# Designing an antibody Fv against an Enterobacteriaceae ATPase

The site on this Enterobacteriaceae ATPase posed a problem of mixed chemistry. Exposed aromatic and aliphatic side chains lay among glutamates, a lysine and a histidine, so a binder had to cover greasy patches without stranding charges away from water. Every structure and binding effect described here came from computation, not measurement.

Target: MHQSGSVSLCRSAISVLVATALYSPIALASTVEYGETVDGVGLEKDIQLVYGTANNTKINPGGEQHIKEFGVSSNTEINGGYQYIEMNGTAEYSVLNDGYQIVQMGGAVNQTTLNNGVLQVYGARLAP

Starting design: VH: QVQLVQSGAEVKKPGASVKVSCKGSGYDFIYSTIHWVRQAPGQRLEWIGEINLHGGITKYNQKFKGRVTLTVDISASTAYMELSSLRSEDTAVYYCARIPVGSEVAIWGQGTLVTVSS VL: DVVMTQSPLSLPVTPGEPASISCRSSQSLLYRNGYNFLNWYLQKPGQSPQLLIYGASNRASGVPDRFSGSGSGTDFTLKISRVEAEDVGVYYCMQKLHKPPTFGQGTKVEIK

A model of the two together, with the target as the first chain:
Amino acid sequence: MHQSGSVSLCRSAISVLVATALYSPIALASTVEYGETVDGVGLEKDIQLVYGTANNTKINPGGEQHIKEFGVSSNTEINGGYQYIEMNGTAEYSVLNDGYQIVQMGGAVNQTTLNNGVLQVYGARLAP
Amino acid sequence: QVQLVQSGAEVKKPGASVKVSCKGSGYDFIYSTIHWVRQAPGQRLEWIGEINLHGGITKYNQKFKGRVTLTVDISASTAYMELSSLRSEDTAVYYCARIPVGSEVAIWGQGTLVTVSS
Amino acid sequence: DVVMTQSPLSLPVTPGEPASISCRSSQSLLYRNGYNFLNWYLQKPGQSPQLLIYGASNRASGVPDRFSGSGSGTDFTLKISRVEAEDVGVYYCMQKLHKPPTFGQGTKVEIK
């Protein structure tokens, strides 16, 4: 049984400051809505929320991809930064070269290639 | 069991602002999206907007454009909704909620009555 | 905005009898993965809404099996096979596929 909650997860916790600024730069965050597909996005100091489909995303240091419910990422390259797979989200064919792939309770991953970096799984139970 | 606890009822005059808090617990709170929904007396439920707590990313119902601001204080595990330029038709019970898709569980706060009267 | 239309808006029932509530959506709620983005909620008097059905037909945890949902695309139905006293309240359908998420008008179920 793999250990959940490894030290590397919690200590690098999100330092996103809750700023009271009225303007959030759209370039710092983007959303792939249900029914939308994006391809080839690079994430550096950006956050991508994926309800729809994201293909061929590169997650570089400072970047984050959050796979939301029914969201799908395919062929994501993690080169430092974070991929979070939330409940009912799916990541397929990810390549982890550095950084983190974090599978939350109810998230699904398949065919991740682990070259380097940290894969963390919470609630390590197989979905029916 | 995760719960969402909201701040107490408020009475405001037209033109004022109100800020409602929604406190959650558990490590997974900061990775969730908090939705805000209101219900005026005798009316249907109405979605106000949402905030992804991890990045502070917001989406708003255009009906409320410019009058609503959603924020989060991660260290306090608390989301906030501020509604400005209040009118009498803003009198409603305001709810925060975690409304997942494809999941058998949804969690709603207890509701906050906001009354706007002269 | 996607309009959600419920019928009937008021439903007086005798305990032990069945009840049926219709919900129609102005746009299809069927997603490419076969999932229907349609939830049913019950708001009991003085309480917050509680989830009954998600995905048109899946009962939420702890919901009695007398509740069932059906339908796909634009037409959905909630059925209560035998209404009990604790089932009184207002039932809402909700869609979450199209932004903004929208709710039906509500169907008030009460004991006659």
């Amino acid at each position: 049984m793999h250990q959940s909650g490894s030290v590397s997860l919690c200590r690098s916790a999100i330092s996103v400051l809750v700023a009271t600024a009225l303007y959030s730069p759209i370039a710092l965050a983007s959303t792939v809505e249900y029914g939308e597909t994006v391809d080839g996005v690079g994430l550096e100091k950006d956050i991508q929320l994926v309800y729809g489909t994201a293909n061929n995303t590169k997650i570089n240091p400072g970047g984050e991809q959050h796979i939301k419910e029914f969201g799908v990422s395919s062929n994501t390259e993690i080169n430092g930064g974070y991929q979070y797979i939330e409940m009912n989200g799916t990541a397929e064919y990810s390549v982890l070269n550095d950084g983190y792939q974090i599978v939350q309770m109810g998230g699904a991953v398949n065919q991740t290639t682990l070259n380097n970096g940290v894969l963390q799984v919470y609630g390590a139970r197989l979905a029916p | 069991q995760v719960q969402l606890v909201q701040s107490g009822a408020e009475v405001k005059k037209p033109g004022a602002s109100v800020k409602v808090s929604c406190k959650g617990s558990g490590y997974d709170f900061i990775y969730s999206t908090i939705h805000w929904v209101r219900q005026a007396p005798g009316q249907r439920l109405e979605w106000i907007g949402e905030i992804n707590l991890h990045g502070g990313i917001t989406k708003y119902n255009q009906k409320f454009k410019g009058r609503v601001t959603l924020t989060v204080d991660i260290s306090a595990s608390t989301a906030y909704m501020e509604l400005s330029s209040l009118r009498s038709e803003d009198t409603a019970v305001y709810y925060c909620a975690r409304i997942p898709v494809g999941s058998e569980v949804a969690i709603w706060g207890q509701g906050t009555l906001v009354t706007v009267s002269s | 905005d996607v309009v959600m239309t419920q019928s009937p808006l008021s439903l007086p029932v005798t305990p032990g009898e069945p009840a049926s509530i219709s919900c129609r959506s102005s746009q299809s709620l069927l997603y490419r993965n076969g999932y229907n983005f349609l939830n049913w909620y019950l708001q009991k008097p003085g309480q917050s809404p509680q989830l009954l059905i998600y995905g048109a037909s899946n009962r939420a945890s702890g919901v009695p099996d007398r509740f069932s949902g059906s339908g796909s695309g634009t037409d959905f139905t909630l059925k209560i096979s035998r209404v009990e006293a604790e089932d009184v309240g207002v039932y809402y359908c909700m869609q979450k596929l199209h932004k903004p998420p929208t709710f039906g008008q509500g169907t008030k179920v009460e004991i006659k």

Binder residues carry H: or L: for the heavy or light chain, and target residues have no prefix. Numbering runs sequentially along each chain.

At the start, the light chain gathered around target Tyr34 and Phe70, CDR-H2 lay over Leu49 and His66, and CDR-H3 met Glu69. Each design was built on the best one so far, called the reference, and compared with it.

## H:V101Y + H:G102I

H:V101Y + H:G102I in CDR-H3 was expected to lower affinity for the target. H:Val101 had rested against Glu69 and Phe70, with a backbone hydrogen bond to Glu69, while H:Gly102 grazed both and Asn88. The variant could not be placed reliably. The larger side chains may have crowded this close approach, but neither could be blamed individually, and the starting design remained the reference.

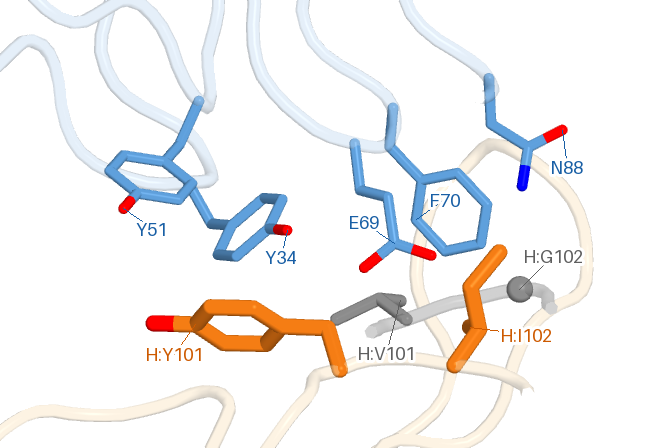
H:V101Y + H:G102I near Glu69, Phe70 and Asn88, with old side chains in gray, new ones in orange and target residues in blue. These views use one predicted model apiece and draw its polar contacts as dashes; the text goes by what most predictions agree on, which may be fewer bonds.

## H:P100K + L:Y35M

Predicted affinity for the H:P100K + L:Y35M variant fell sharply. H:Pro100 in CDR-H3 had only brushed Glu69, whereas L:Tyr35 in CDR-L1 had packed against Phe70. No dependable pose emerged. Losing an aromatic partner for Phe70, or the proline's restraint on the loop, could have outweighed any attraction between the new lysine and Glu69.

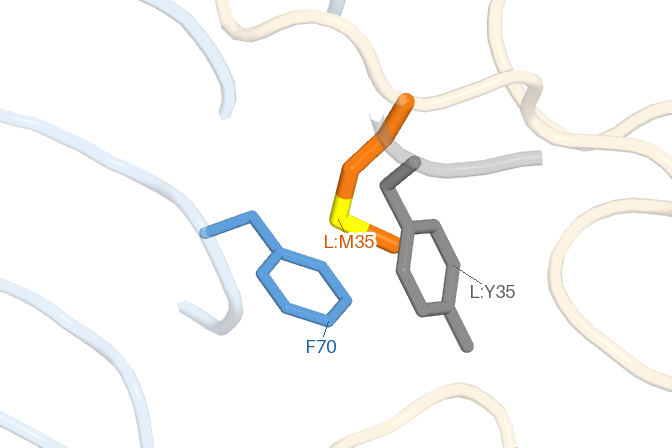
L:Y35M beside target Phe70.

## L:F37I + L:L97V

Our calculations indicated that L:F37I + L:L97V disfavored complex formation. L:Phe37 in CDR-L1 had touched both Tyr34 and Phe70, and L:Leu97 in CDR-L3 had leaned on Tyr34. The new contacts were uncertain, but the smaller, beta-branched replacements plausibly fitted these rings less well despite remaining hydrophobic.

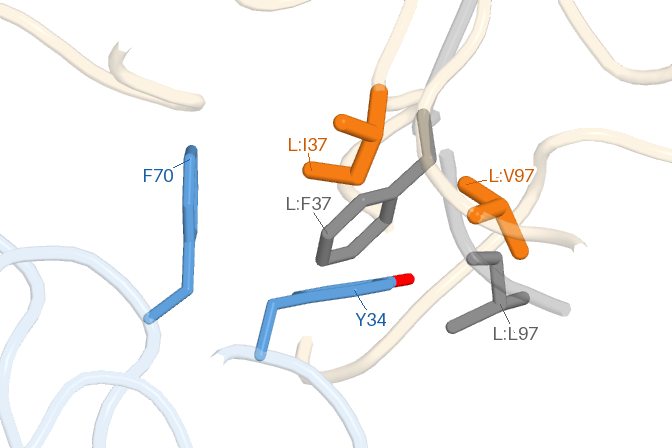
L:F37I + L:L97V with target Tyr34 and Phe70.

## L:K99N

With L:K99N, modelled binding weakened. L:Lys99 in CDR-L3 had formed a salt bridge with Glu33, which a neutral asparagine could not reproduce. That attraction probably mattered in the starting interface, although the variant gave no trustworthy structure in which to check.

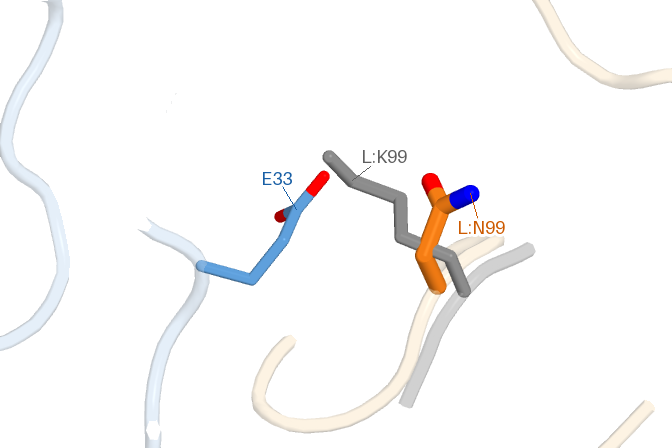
L:K99N next to target Glu33.

## H:Y27F + H:G102Y

Making H:Y27F + H:G102Y in this binder sent predicted binding far down. H:Tyr27 in CDR-H1 had made no lasting target contact, while H:Gly102 had skirted Glu69, Phe70 and Asn88. The complex was again poorly defined. Both designs that enlarged this glycine fared badly, suggesting limited room or a need for its backbone freedom, but each carried another mutation.

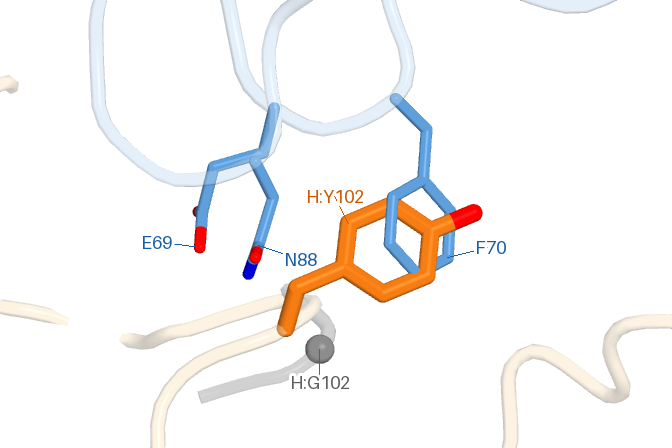
H:G102Y near Glu69, Phe70 and Asn88, with the variant laid onto the earlier design's pose.

## H:T33D + L:N33Y

H:T33D + L:N33Y was expected to raise affinity, and this design became the reference. In CDR-H1, H:Thr33 had scarcely reached Tyr51 and Lys68; the aspartate hydrogen-bonded to Tyr51 and formed a salt bridge with Lys68. In CDR-L1, tyrosine turned the glancing contact of L:Asn33 with Phe70 into real packing.

Elsewhere, the H:Gly102 backbone bonded to Glu69, L:Tyr31 reached Phe70, and L:Arg32 bonded to the Gly52 backbone. Both mutations made chemical sense, pairing acid with base and ring with ring, but their contributions could not be separated.

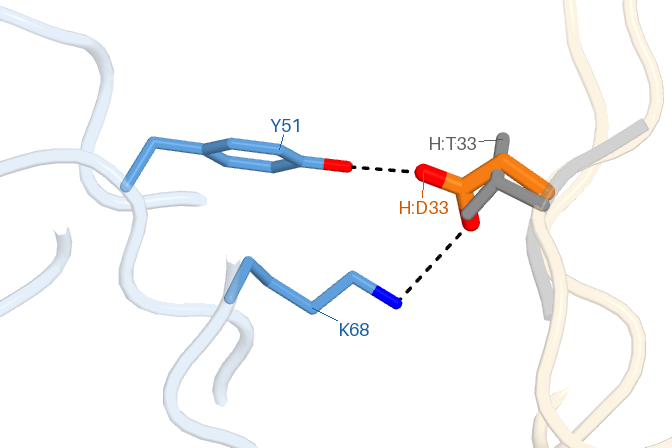
H:T33D with target Tyr51 and Lys68.

## H:N52Y

Predicted affinity for the H:N52Y variant rose greatly. H:Asn52 in CDR-H2 had packed only against Leu49. Tyrosine kept that contact, extended over His66 and hydrogen-bonded to it, while H:His54 settled against Glu64. A broad ring probably covered these strand residues better than a small amide could. The gain came even though H:Asp33 lost its bond to Tyr51 and now lay near the like-charged Glu86. The mutation was carried forward.

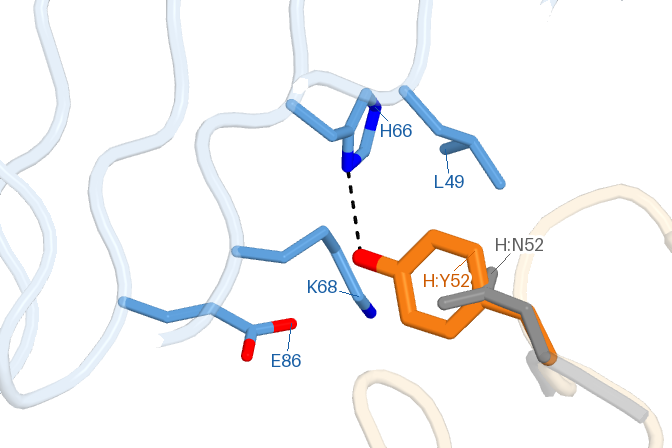
H:N52Y among target Leu49, His66, Lys68 and Glu86.

## H:D33E + H:Y52L

Our calculations indicated that H:D33E + H:Y52L strongly disfavored complex formation. H:Glu33 kept the Lys68 salt bridge and recovered the Tyr51 hydrogen bond, though it remained close to Glu86. H:Leu52 held Leu49 but gave up His66 entirely. H:Tyr31 also left Tyr84, and H:Gly102 lost a backbone bond to Asn88. Uncovering His66 seemed the likeliest cause, but the longer acid may have contributed.

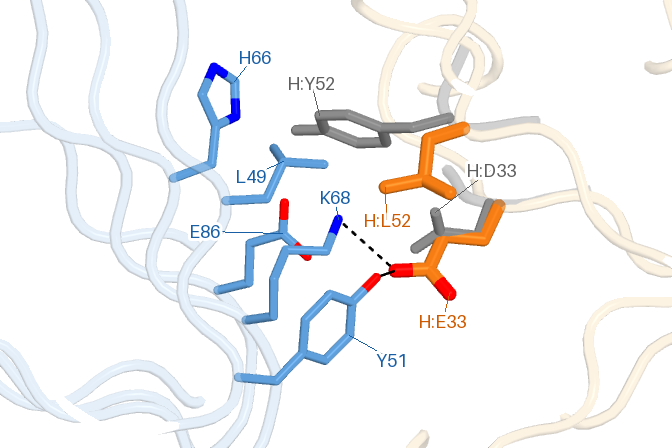
H:D33E + H:Y52L with target Leu49, Tyr51, His66, Lys68 and Glu86.

## H:G56S + H:S103R

With H:G56S + H:S103R, computed binding weakened severely. Neither glycine nor serine at H:56 in CDR-H2 engaged the target steadily, and arginine at H:103 in CDR-H3 merely skimmed Met87 and Asn88, much as serine had. H:Asp33 regained Tyr51 and escaped Glu86, while the contacts of H:Tyr31 with Tyr84 and H:Gly102 with Asn88 disappeared. These mixed changes did not readily explain so large a drop; altered loop conformation was one possibility.

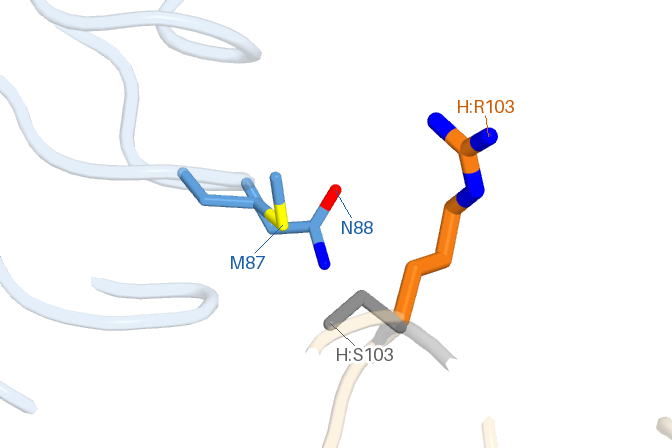
H:S103R beside target Met87 and Asn88.

## L:Y31S + L:Y35F

Making L:Y31S + L:Y35F in CDR-L1 drove predicted binding down steeply. L:Tyr31 had lain against Tyr34 and Phe70 and hydrogen-bonded to the Gly35 backbone, while L:Tyr35 had flanked Phe70. The variant had no reliable binding geometry. Serine removed a whole ring and phenylalanine only a hydroxyl, which made L:Y31S the stronger suspect, though it was not tested alone.

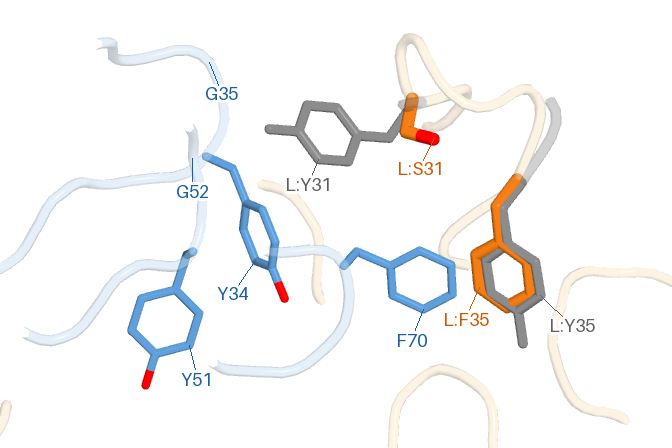
L:Y31S + L:Y35F near Tyr34, Gly35 and Phe70, with the variant superimposed on the earlier design's pose.

## L:L97I

L:L97I in CDR-L3 was expected to lower affinity. Isoleucine packed against Tyr34 as leucine had, and L:Tyr31 even gained a hydrogen bond to the Tyr51 backbone, so the contacts did not account for the result. Together with the earlier valine design, it suggested that branching near the backbone suited this position poorly.

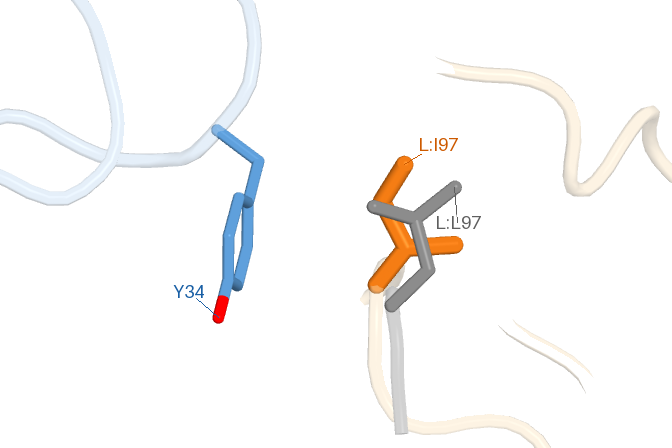
L:L97I against target Tyr34.

## H:Y52N + L:Y31L

Predicted affinity for the H:Y52N + L:Y31L variant dropped far below that of the reference. The mutations removed the heavy-chain ring covering Leu49 and His66 and the light-chain ring spanning Tyr34 and Phe70, along with their hydroxyls. No convincing pose remained. Because H:Y52N reversed a large earlier gain, the separate cost of leucine at L:31 could not be judged.

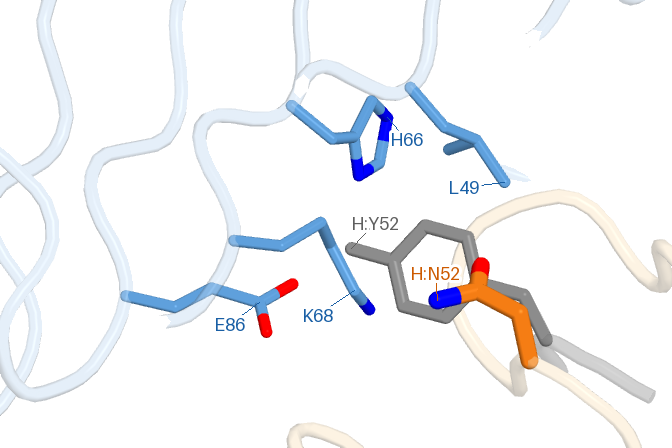
H:Y52N with target Leu49, His66, Lys68 and Glu86.

## H:I57P

Our calculations indicated that H:I57P disfavored complex formation. H:Ile57 in CDR-H2 had covered a hydrophobic patch of Ala29, Ile47 and Leu49, and proline retained all but Ile47. The binder also shifted: H:His54 lost its hydrogen bond and packing with Glu64, H:Val101 left Phe70, and H:Tyr31 picked up Gln104. Proline's constrained backbone may have reshaped the loop and disturbed the wider interface.

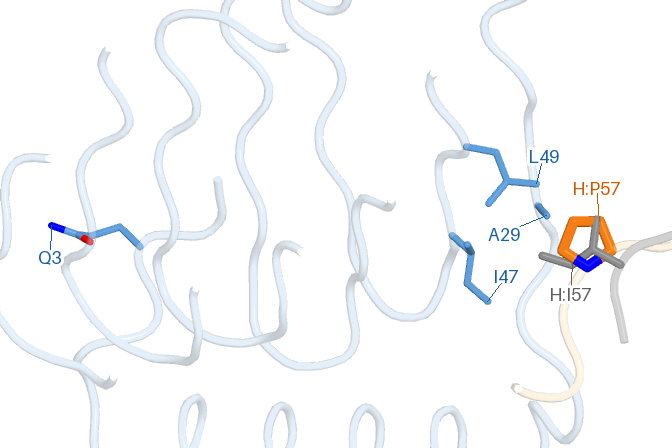
H:I57P near target Ala29, Ile47 and Leu49.

## H:Y52F + L:K99N

With H:Y52F + L:K99N, modelled binding improved, and both mutations entered the reference. H:Phe52 still covered Leu49 and His66, so the tyrosine's hydrogen bond appeared dispensable. L:Asn99 hydrogen-bonded to Glu33 in place of the lysine's packing and salt bridge, while H:Lys59 kept its own salt bridge to that glutamate. H:His54 no longer packed against His66, nor H:Lys59 against Thr31.

The contacts did not clearly explain the gain. L:K99N alone had been unfavorable in the starting design, so either H:Y52F outweighed its cost or the asparagine behaved differently in this more developed interface.

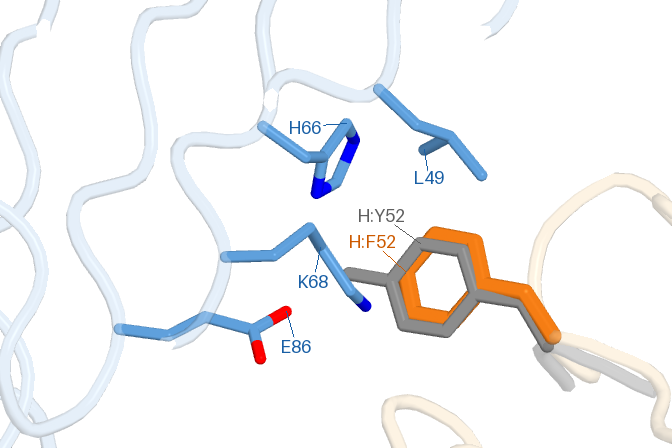
H:Y52F among target Leu49, His66, Lys68 and Glu86.

## H:S103A

Making H:S103A in CDR-H3 left predicted binding about where it was. Serine had lightly touched Glu69, Met87 and Asn88; alanine packed against Met87, while H:Tyr31 lost Tyr84. The changes may have offset each other, or both may have mattered little. The reference kept serine.

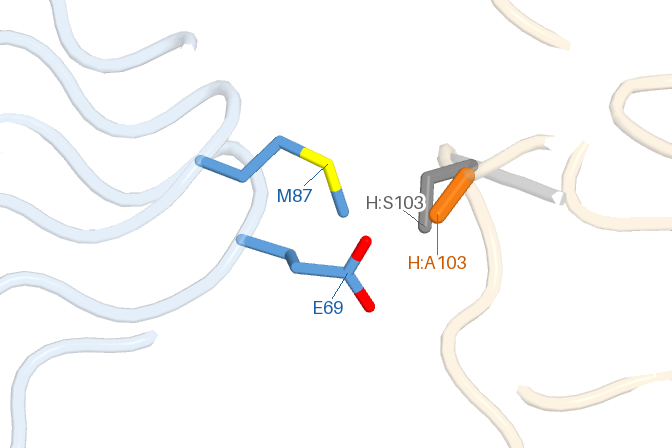
H:S103A with target Glu69 and Met87.

## H:V101F

H:V101F in CDR-H3 was expected to reduce affinity. Phenylalanine preserved the backbone hydrogen bond to Glu69 but lost valine's packing against Glu69 and Phe70, and H:Tyr31 again left Tyr84. The ring apparently could not settle where the compact valine did, consistent with the earlier design that placed tyrosine here.

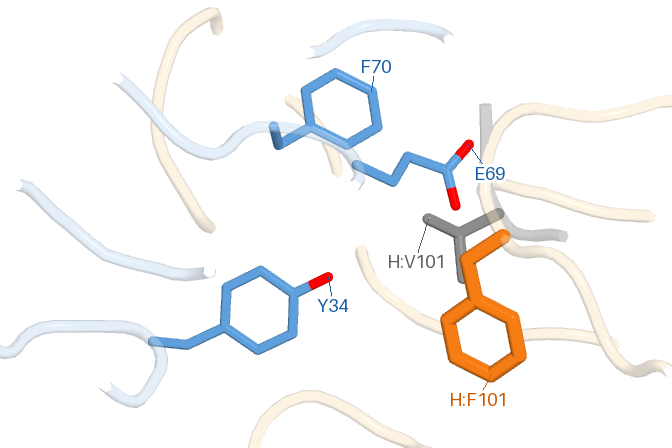
H:V101F near target Tyr34, Glu69 and Phe70.

## H:I57V

Predicted affinity for the H:I57V variant stayed about the same, and the reference was retained. Valine kept Ala29 and Leu49 but fell short of Ile47. Proline had lost that same contact, so its penalty more likely arose from backbone effects and the shifted pose.

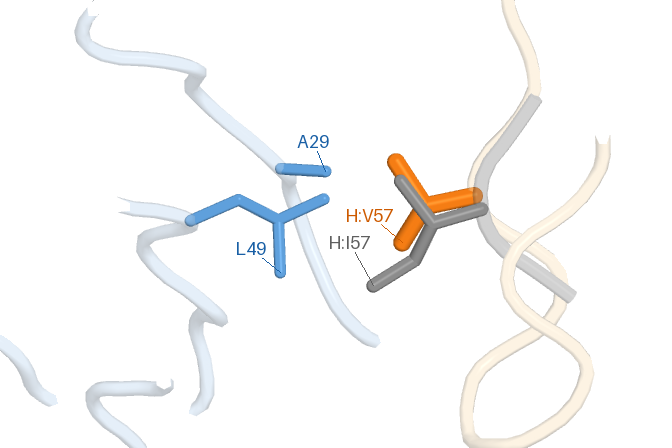
H:I57V beside Ala29 and Leu49, with the old binder laid onto the new pose.

## The resulting design: H:T33D + H:N52F + L:N33Y + L:K99N

The best design overall carried these mutations relative to the start. It was predicted to bind far better than the starting design, and its interface was modelled with confidence.

Final design: VH: QVQLVQSGAEVKKPGASVKVSCKGSGYDFIYSDIHWVRQAPGQRLEWIGEIFLHGGITKYNQKFKGRVTLTVDISASTAYMELSSLRSEDTAVYYCARIPVGSEVAIWGQGTLVTVSS VL: DVVMTQSPLSLPVTPGEPASISCRSSQSLLYRYGYNFLNWYLQKPGQSPQLLIYGASNRASGVPDRFSGSGSGTDFTLKISRVEAEDVGVYYCMQKLHNPPTFGQGTKVEIK

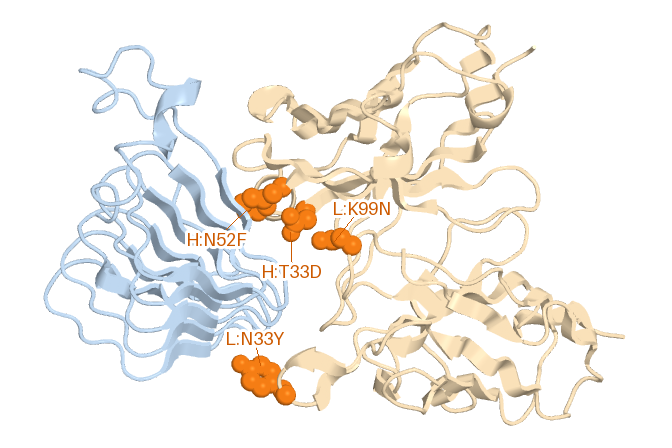
The whole final complex, with the target in pale blue, the binder in pale orange and side chains that differ from the start as orange spheres.

## What this target wants from a binder

The predictions favored aromatic cover in two places. Over Leu49 and His66, a ring at H:52 gave the clearest gain from a single mutation, and both tyrosine and phenylalanine served. Around Tyr34 and Phe70, the preferred set was L:Tyr31, L:Tyr33, L:Tyr35 and L:Phe37, supported by L:Leu97, although the evidence for those rings came from paired mutations.

Among polar contacts, the favored designs placed aspartate at H:33 opposite Lys68, despite nearby Glu86. They retained H:His54 at Glu64 and H:Lys59 at target Glu33, neither of which was varied. Whether lysine or asparagine suited L:99 remained unsettled outside the starting design.

Elsewhere the predictions favored compact residues: valine at H:101, probably glycine at H:102, serine or alanine at H:103, and isoleucine or valine at H:57. They argued against bulky additions to CDR-H3, proline at H:57, beta-branching at L:97, and removing rings from either aromatic contact area.